Q: The target is a bacterial oxidoreductase, or possibly one domain of it, with this sequence: MRYFTNGAFADDPWVGREVLTLAEFDEREAAGTLPQPLGLRLDPGVDVQSIAARLEQVKLIAIAFPKFTDGRGYSMGWLLRRRLGYRGEMRAVGDVLFDEMQFMVRCGFDAFEISDPSTLKLLSDGRRAAAFDHFYQPGLEPEVPAGTRPWARRAATRPSGNPV

The starting design is an 88-residue minibinder: SRYEELYDRLQALFERPGSTVEEFEEVLDELEEAFEEDEKMEEELVREGAEAARRLKEVIRAIARGEDPSELRLTARMVFFYAHLFAQ

In silico complex, binder last:
């Protein structure tokens, strides 16, 4: 895994620091033991309105992207930036692919944890998603990894009437 | 909401073996209509959501013809993004 922000690989400033789940955040807030700086990890499906009143103290929000079809991480990022005014680092973690990074930036993500080997190679070779100057252009560059299309493994080869 | 229902239907089609092009088209047509008729969201997001639904239909059709599905994952996630966003 490599940390990518501001158009470059960098050292992750959160190594050795606590990044809390919402449950841990609630527990530590009640106990008066919140870490400084404060980081949160959110899984898809969290209602971001539920944390709106506490966002000013948060310096990192890491949003998990599971393997396939889950678009809620994008909408959570967009809502945090555009409706709730979150100003800290917003990090995409989990299944982060090169073709998706431009759309993640549009949704308000400004940092990435990259594990996918094809994405690491493209970024290392100097390829960049068009961030601020262009709209995303789907399907232009990397191949979609074979294991990321559960429907495509069964439906793409025989999409209609396949298994009964 | 209508968006939550359509989100769940589309997700079920991706998870179920043997989903047909026609089943995808039905859900995506309903999503496109829902986005186009939405009166609460910014006009740009309305257009983008409808375009994403139309694009995913084309990707599904291309896969059914045996073409390269390289855009499937991102295009699907974009449709799910708009559906979830509009449900909020």
């Amino acid at each position: 895994m490599r940390y990518f922000t501001n158009g470059a690989f960098a050292d992750d400033p959160w190594v050795g620091r606590e990044v809390l789940t919402l449950a841990e955040f609630d527990e530590r807030e009640a106990a008066g033991t919140l870490p400084q700086p404060l980081g949160l990890r959110l899984d898809p499906g969290v209602d971001v309105q539920s944390i709106a009143a506490r966002l000013e103290q948060v310096k990192l929000i890491a949003i998990a992207f599971p393997k396939f079809t889950d678009g809620r991480g994008y909408s959570m990022g967009w809502l945090l930036r555009r409706r709730l005014g979150y100003r800290g680092e917003m990090r995409a973690v989990g299944d982060v692919l090169f073709d998706e990074m431009q759309f993640m930036v549009r949704c308000g993500f400004d940092a990435f944890e990259i594990s996918d080997p094809s994405t690491l190679k493209l970024l290392s070779d100097g390829r960049r998603a068009a961030a601020f100057d262009h709209f995303y252009q789907p399907g232009l560059e990397p191949e979609v990894p074979a294991g990321t299309r559960p429907w495509a493994r069964r439906a793409a080869t025989r999409p209609s009437g396949n298994p009964v | 909401s209508r968006y939550e229902e359509l989100y769940d239907r589309l997700q079920a089609l991706f998870e179920r073996p043997g989903s047909t092009v026609e089943e995808f088209e039905e859900v995506l047509d309903e999503l496109e209509e829902a986005f186009e008729e939405d009166e609460k969201m910014e006009e740009e997001l309305v257009r983008e959501g409808a375009e994403a639904a139309r694009r995913l239909k084309e990707v599904i059709r291309a896969i059914a013809r045996g073409e390269d599905p390289s855009e499937l994952r991102l295009t699907a996630r974009m449709v799910f993004f708009y559906a979830h966003l509009f449900a909020q």

Where do they meet?

A: The target offers a hydrophobic patch around Tyr74, Trp78 and Phe103, bordered by charged Arg72, Asp95, Glu100 and Arg106. Its loops contribute Phe68, Thr69 and Trp151. The binder's fourth helix lies along the patch, while its other helices help surround Trp151. All structures and binding effects here come from calculation, not experiment.

Q: What happens with G18L and L74W? Binder Gly18 is a loop residue without a stable contact, and Leu74, in helix 4, rests against target Glu100 and Tyr136.

A: The predicted effect is negative. Leu18 finds no partner, Trp74 keeps only Glu100, and the binder shifts. The indole may be too bulky here, though neither mutation is tested alone.

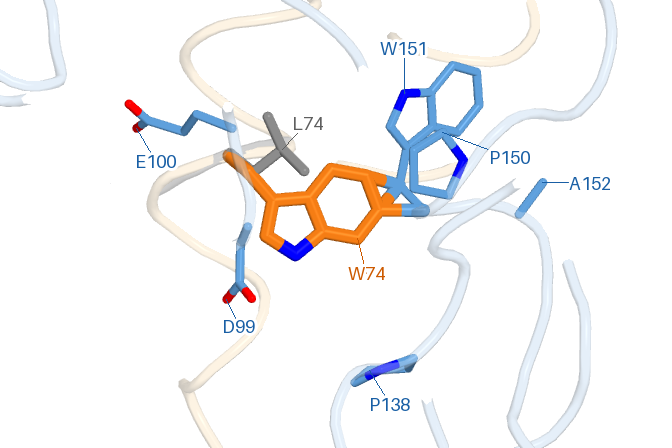
L74W near target Glu100 and Trp151, with the old binder overlaid on the new pose, the old side chain gray, the new one orange and target residues blue. These views use one predicted model apiece and draw its polar contacts as dashes; the discussion ignores those that don't recur across predictions.

Q: What about L13I, S19Y, L74M and L85Q? Binder Leu13 and Ser19 graze target Trp151, Leu74 touches Glu100 and Tyr136, and Leu85 covers Ser75, Trp78 and Leu79.

A: The calculation disfavors this variant. Ile13 and Tyr19 remain peripheral, while Met74 meets target Tyr74, Glu100 and Phe103. Gln85 hydrogen-bonds to Ser75 but loses Leu79, so a polar group may suit that greasy spot poorly.

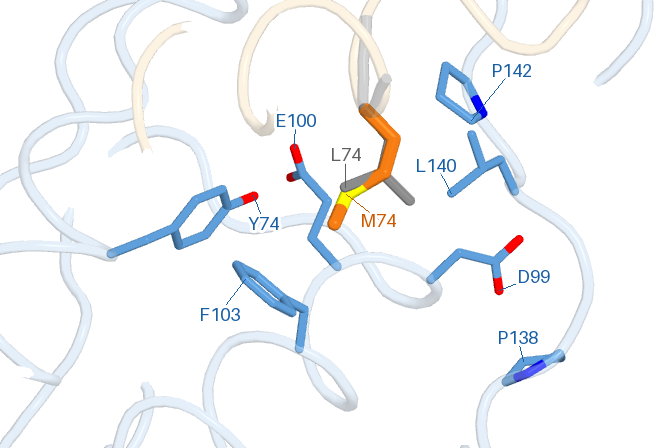
L74M with target Tyr74, Glu100 and Phe103.

Q: And I63Y with H84E? Binder Ile63, in helix 3, leans on target Trp151. His84, in helix 4, touches Arg72 and hydrogen-bonds to Ser75.

A: Predicted affinity is lower. Tyr63 has no lasting contact and Glu84 only brushes its partners. As the binder moves, its Phe14 and Phe24 also leave Trp151, which suggests that the pocket for this ring has been disrupted.

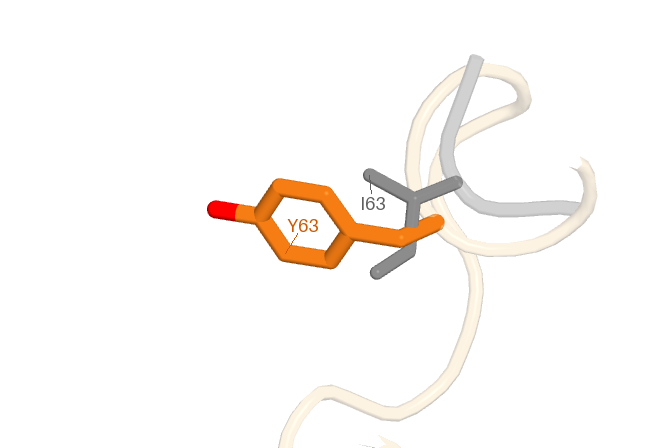
I63Y, with the old binder overlaid on the new pose and no target residue near enough to draw.

Q: How do G18H and F80L fare? Binder Gly18 has no regular partner, and Phe80, in helix 4, sits against target Thr69.

A: The calculation favors them, and this becomes the best design so far. His18 reaches target Pro150, and Leu80 keeps Thr69. The new loop contact or a closer fit of the smaller leucine could be responsible.

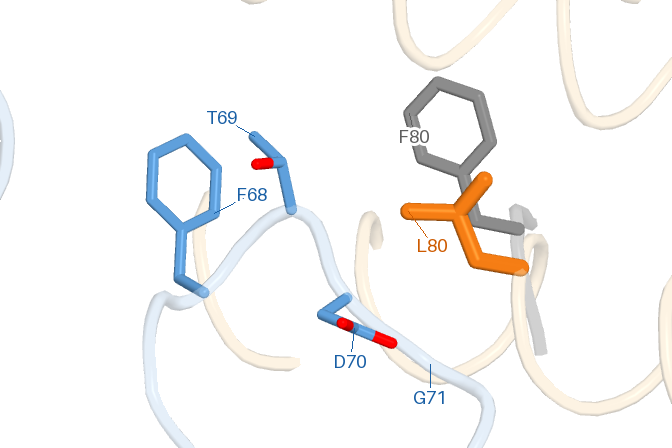
F80L beside target Phe68, Thr69, Asp70 and Gly71.

Q: With those carried forward, what do R65Q and P69Q do? Binder Arg65 skims target Arg154, and Pro69, in a loop, has no steady partner.

A: Predicted affinity hardly moves, so neither is kept. Gln65 makes no stable contact, and Gln69 picks up target Val144, apparently too peripheral to matter.

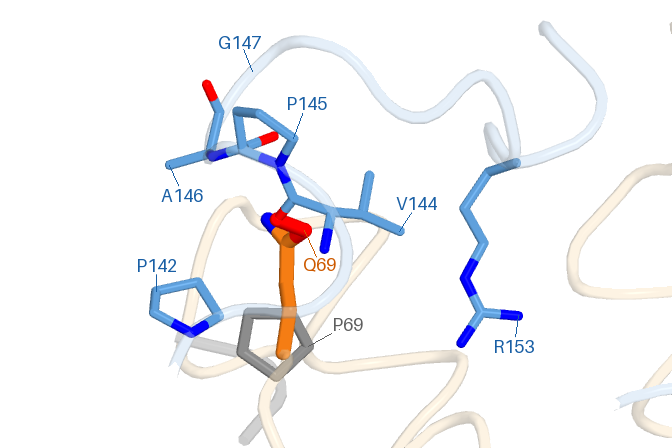
P69Q near target Pro142, Val144 and Pro145.

Q: What of R77A and H84D, both in helix 4? Binder Arg77 forms salt bridges with target Asp95 and Glu100, hydrogen-bonds to the backbone of Lys67, Phe68 and Asp95, and lies against Phe68 and Tyr74. His84 contacts Arg72 and Ser75.

A: The predicted effect is strongly positive, giving a new best design so far. Ala77 touches only target Tyr74, Asp84 retains the Ser75 hydrogen bond and Arg72 contact, and binder Leu80 now reaches Gly71. Burying arginine may have cost more than its bonds repaid, and aspartate should complement Arg72's positive charge. Their shares cannot be separated.

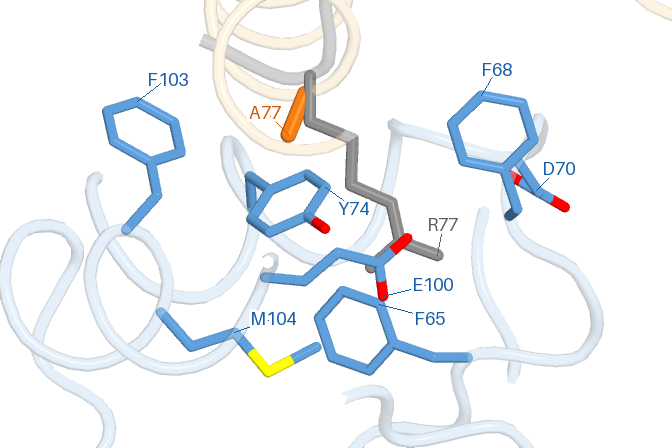
R77A with target Phe68, Tyr74, Glu100 and Phe103.

Q: Building on that, what about R16M and E25L? Binder Arg16, in a loop, brushes target Arg149 and Val164, while Glu25, in helix 2, has no stable contact.

A: They are predicted to be tolerated, without gain, and are dropped. Neither new side chain engages the target, so the added hydrophobicity probably has nothing to bury against.

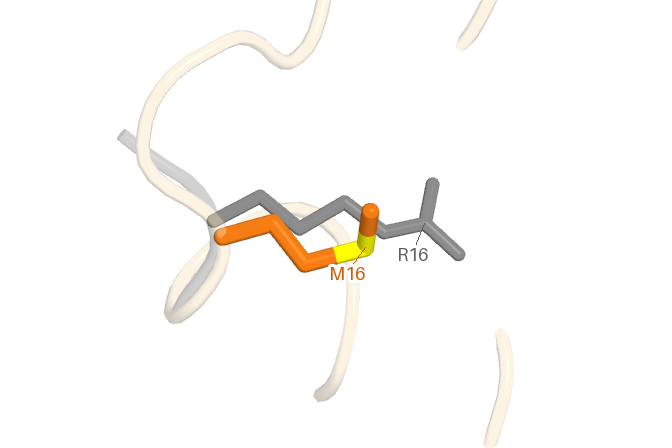
R16M, with the old binder overlaid on the new pose and no target residue within drawing range.

Q: And R61E with M78R? Binder Arg61, in helix 3, lacks a regular partner, and Met78, in helix 4, rests on target Phe103.

A: The calculation is indifferent, so the design stays as it is. Glu61 just grazes target Arg153. Arg78 keeps Phe103, presumably because its long aliphatic stem can substitute for methionine.

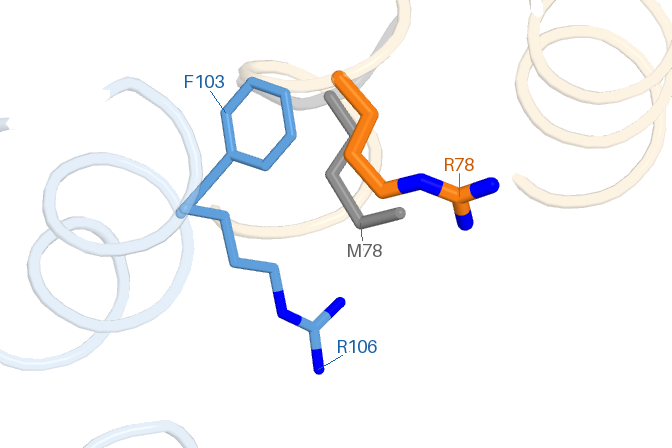
M78R beside target Phe103 and Arg106.

Q: What if M78R comes with H18G? Binder Met78 touches target Phe103, and His18 now lies against Val164.

A: The predicted effect is neutral, and neither is adopted. Gly18 loses its contact, while Arg78 holds Phe103 but approaches the like-charged target Arg106. His18 seems dispensable in this design.

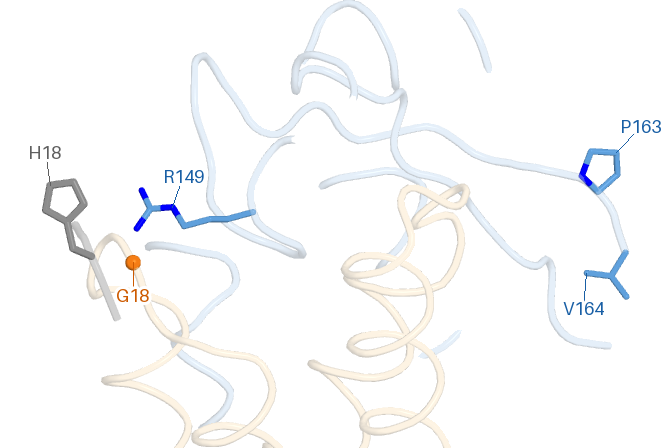
H18G near target Arg149, Pro163 and Val164.

Q: What do R16W and E42D do? Both are in binder loops, where Arg16 skims target Arg149 and Val164, and Glu42 skims Arg83.

A: Predicted affinity is about the same, so they are left out. Trp16 only brushes Arg149, and the shorter Asp42 loses touch. Such glancing contacts probably contribute little.

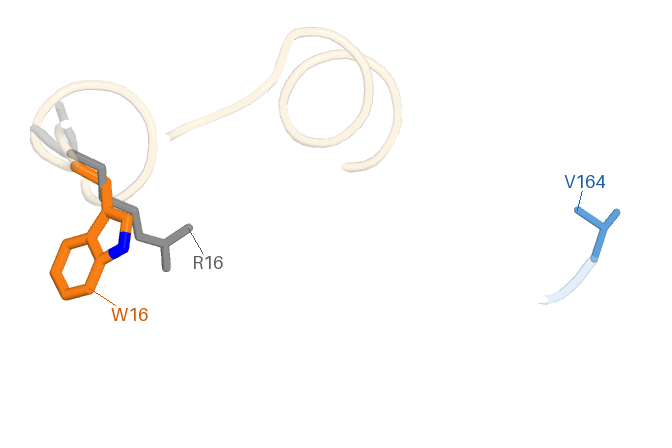
R16W with target Val164.

Q: How about P17W, A64L, L72S and D84E? Binder Pro17 grazes target Arg149 and Val164, Ala64 grazes Trp151, Leu72 presses against Trp151, and Asp84 engages Arg72 and Ser75.

A: This variant is predicted to be severely damaging. No reliable binding pose emerges, so its contacts are unknown. Serine may strip hydrophobic cover from Trp151, or glutamate may be too long for Ser75, but no single mutation can be blamed.

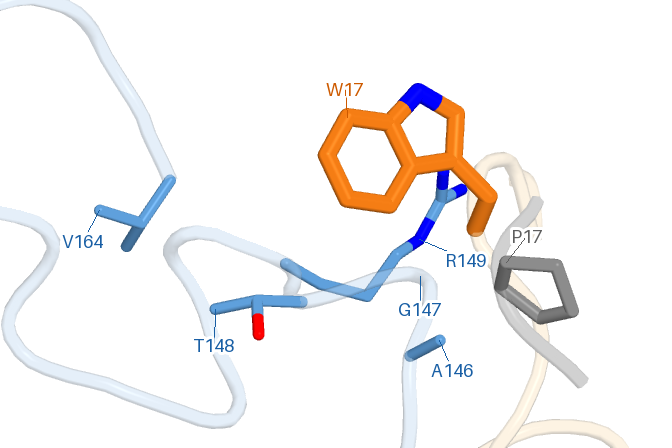
P17W near target Thr148, Arg149 and Val164.

Q: And E25R with R73K? Binder Glu25 has no steady partner, and Arg73, in helix 4, lies along target Phe68, Leu97 and Pro145.

A: The calculation shows no real preference, and the design is unchanged. Arg25 stays out of contact. Lys73 keeps Phe68 and Leu97, suggesting that either long, positive side chain can serve.

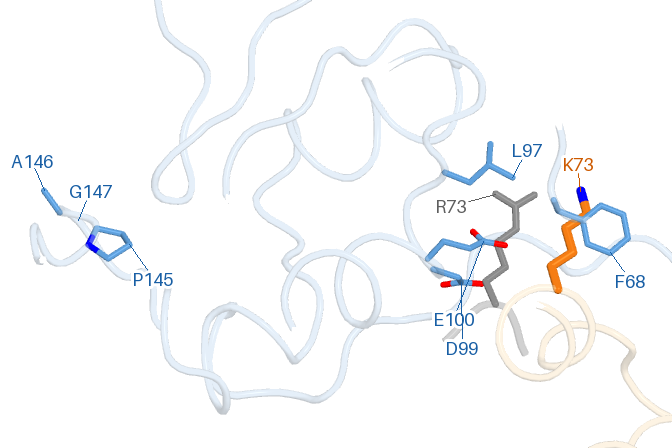
R73K with target Phe68, Leu97, Glu100 and Pro145.

Q: What happens with Y7D and F14L in helix 1? Binder Tyr7 hydrogen-bonds to the backbone of target Gly71, and Phe14 touches Phe68, Thr69 and Trp151.

A: Predicted affinity falls. Asp7 loses contact, and Leu14 keeps only Thr69. Binder Gln11 also loses its hydrogen bond to the Thr69 backbone, so the grip on this target loop probably loosens.

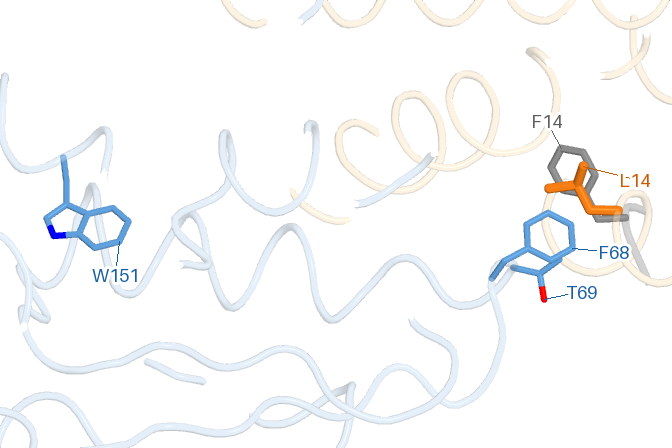
F14L beside target Phe68, Thr69 and Trp151.

Q: What about R16M, P17M, I63W and L85M? Binder Arg16 and Pro17 brush target Arg149 and Val164, Ile63 sits against Pro150 and Trp151, and Leu85 covers Trp78 and Leu79.

A: The calculation strongly disfavors them and finds no dependable pose. R16M was tolerated earlier, which points toward the others. Crowding of Trp151 by Trp63 is plausible, since Tyr63 also appeared in a disfavored variant.

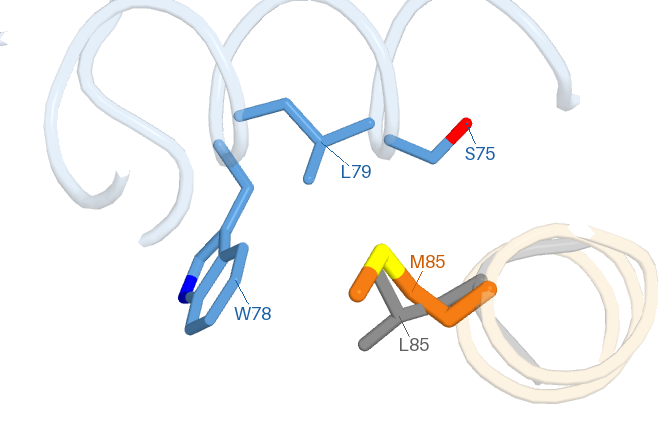
L85M with target Ser75, Trp78 and Leu79.

Q: And F14L, R61E, M78R and Y82F together? Binder Phe14 touches target Phe68, Thr69 and Trp151, and Met78 touches Phe103. Arg61 and Tyr82, the latter in helix 4, have no stable contacts.

A: The combination is predicted to be advantageous and becomes the best design so far. Leu14 keeps only Thr69, Arg78 rests on Phe103 near Arg106, and Glu61 and Phe82 remain unengaged. The binder shifts, its Tyr7 gaining target Arg72, but the contacts do not clearly explain the improvement. F14L's presence here does suggest that Y7D caused the earlier loss.

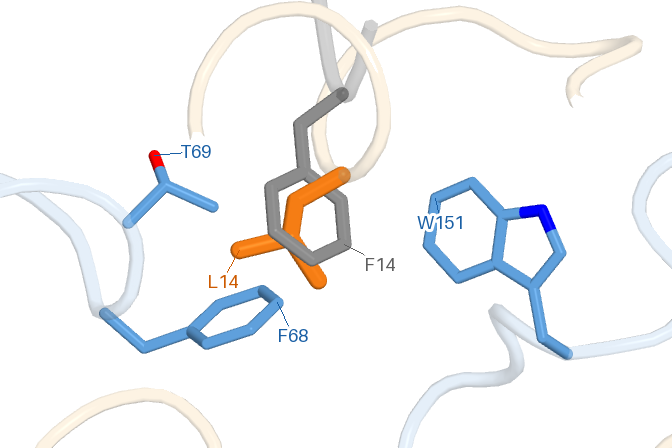
F14L with target Phe68, Thr69 and Trp151.

Q: Which design is best overall?

A: That one, with F14L, G18H, R61E, R77A, M78R, F80L, Y82F and H84D. Its modelled interface is confident, and its predicted affinity is much higher than at the start: SRYEELYDRLQALLERPHSTVEEFEEVLDELEEAFEEDEKMEEELVREGAEAARRLKEVIEAIARGEDPSELRLTAARVLFFADLFAQ

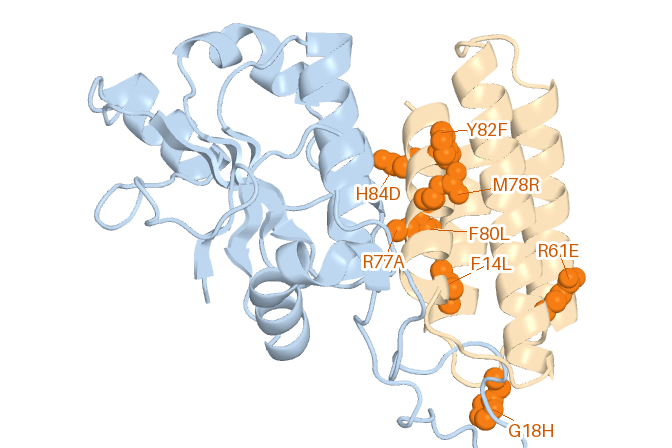
The final complex, with the target pale blue, the binder pale orange and side chains that differ from the start as orange spheres.

Q: What does this target want from a binder?

A: The predictions favor hydrophobic packing from helix 4. Binder Phe81, never varied, spans target Tyr74, Trp78 and Phe103, while Leu85 covers Trp78 and Leu79. The largest predicted gain pairs a small Ala77 against target Tyr74 with a short, acidic Asp84 beside Arg72 and Ser75. Position 73 accepts arginine or lysine, and position 78 methionine or arginine.

On the flanks, the favored designs enclose target Trp151 with binder Phe24, Ile60, Ile63 and Leu72. They hold the target loop around Thr69 with binder Tyr7, Gln11 and Leu80, and pair binder Glu48 with target Arg106.

The predictions argue against large aromatics at binder positions 63 and 74, polar replacements for Leu72 and Leu85, glutamate at 84 and aspartate at 7, although each was tested only alongside other mutations. Changes at peripheral positions such as 16, 25 and 42 offer little predicted benefit.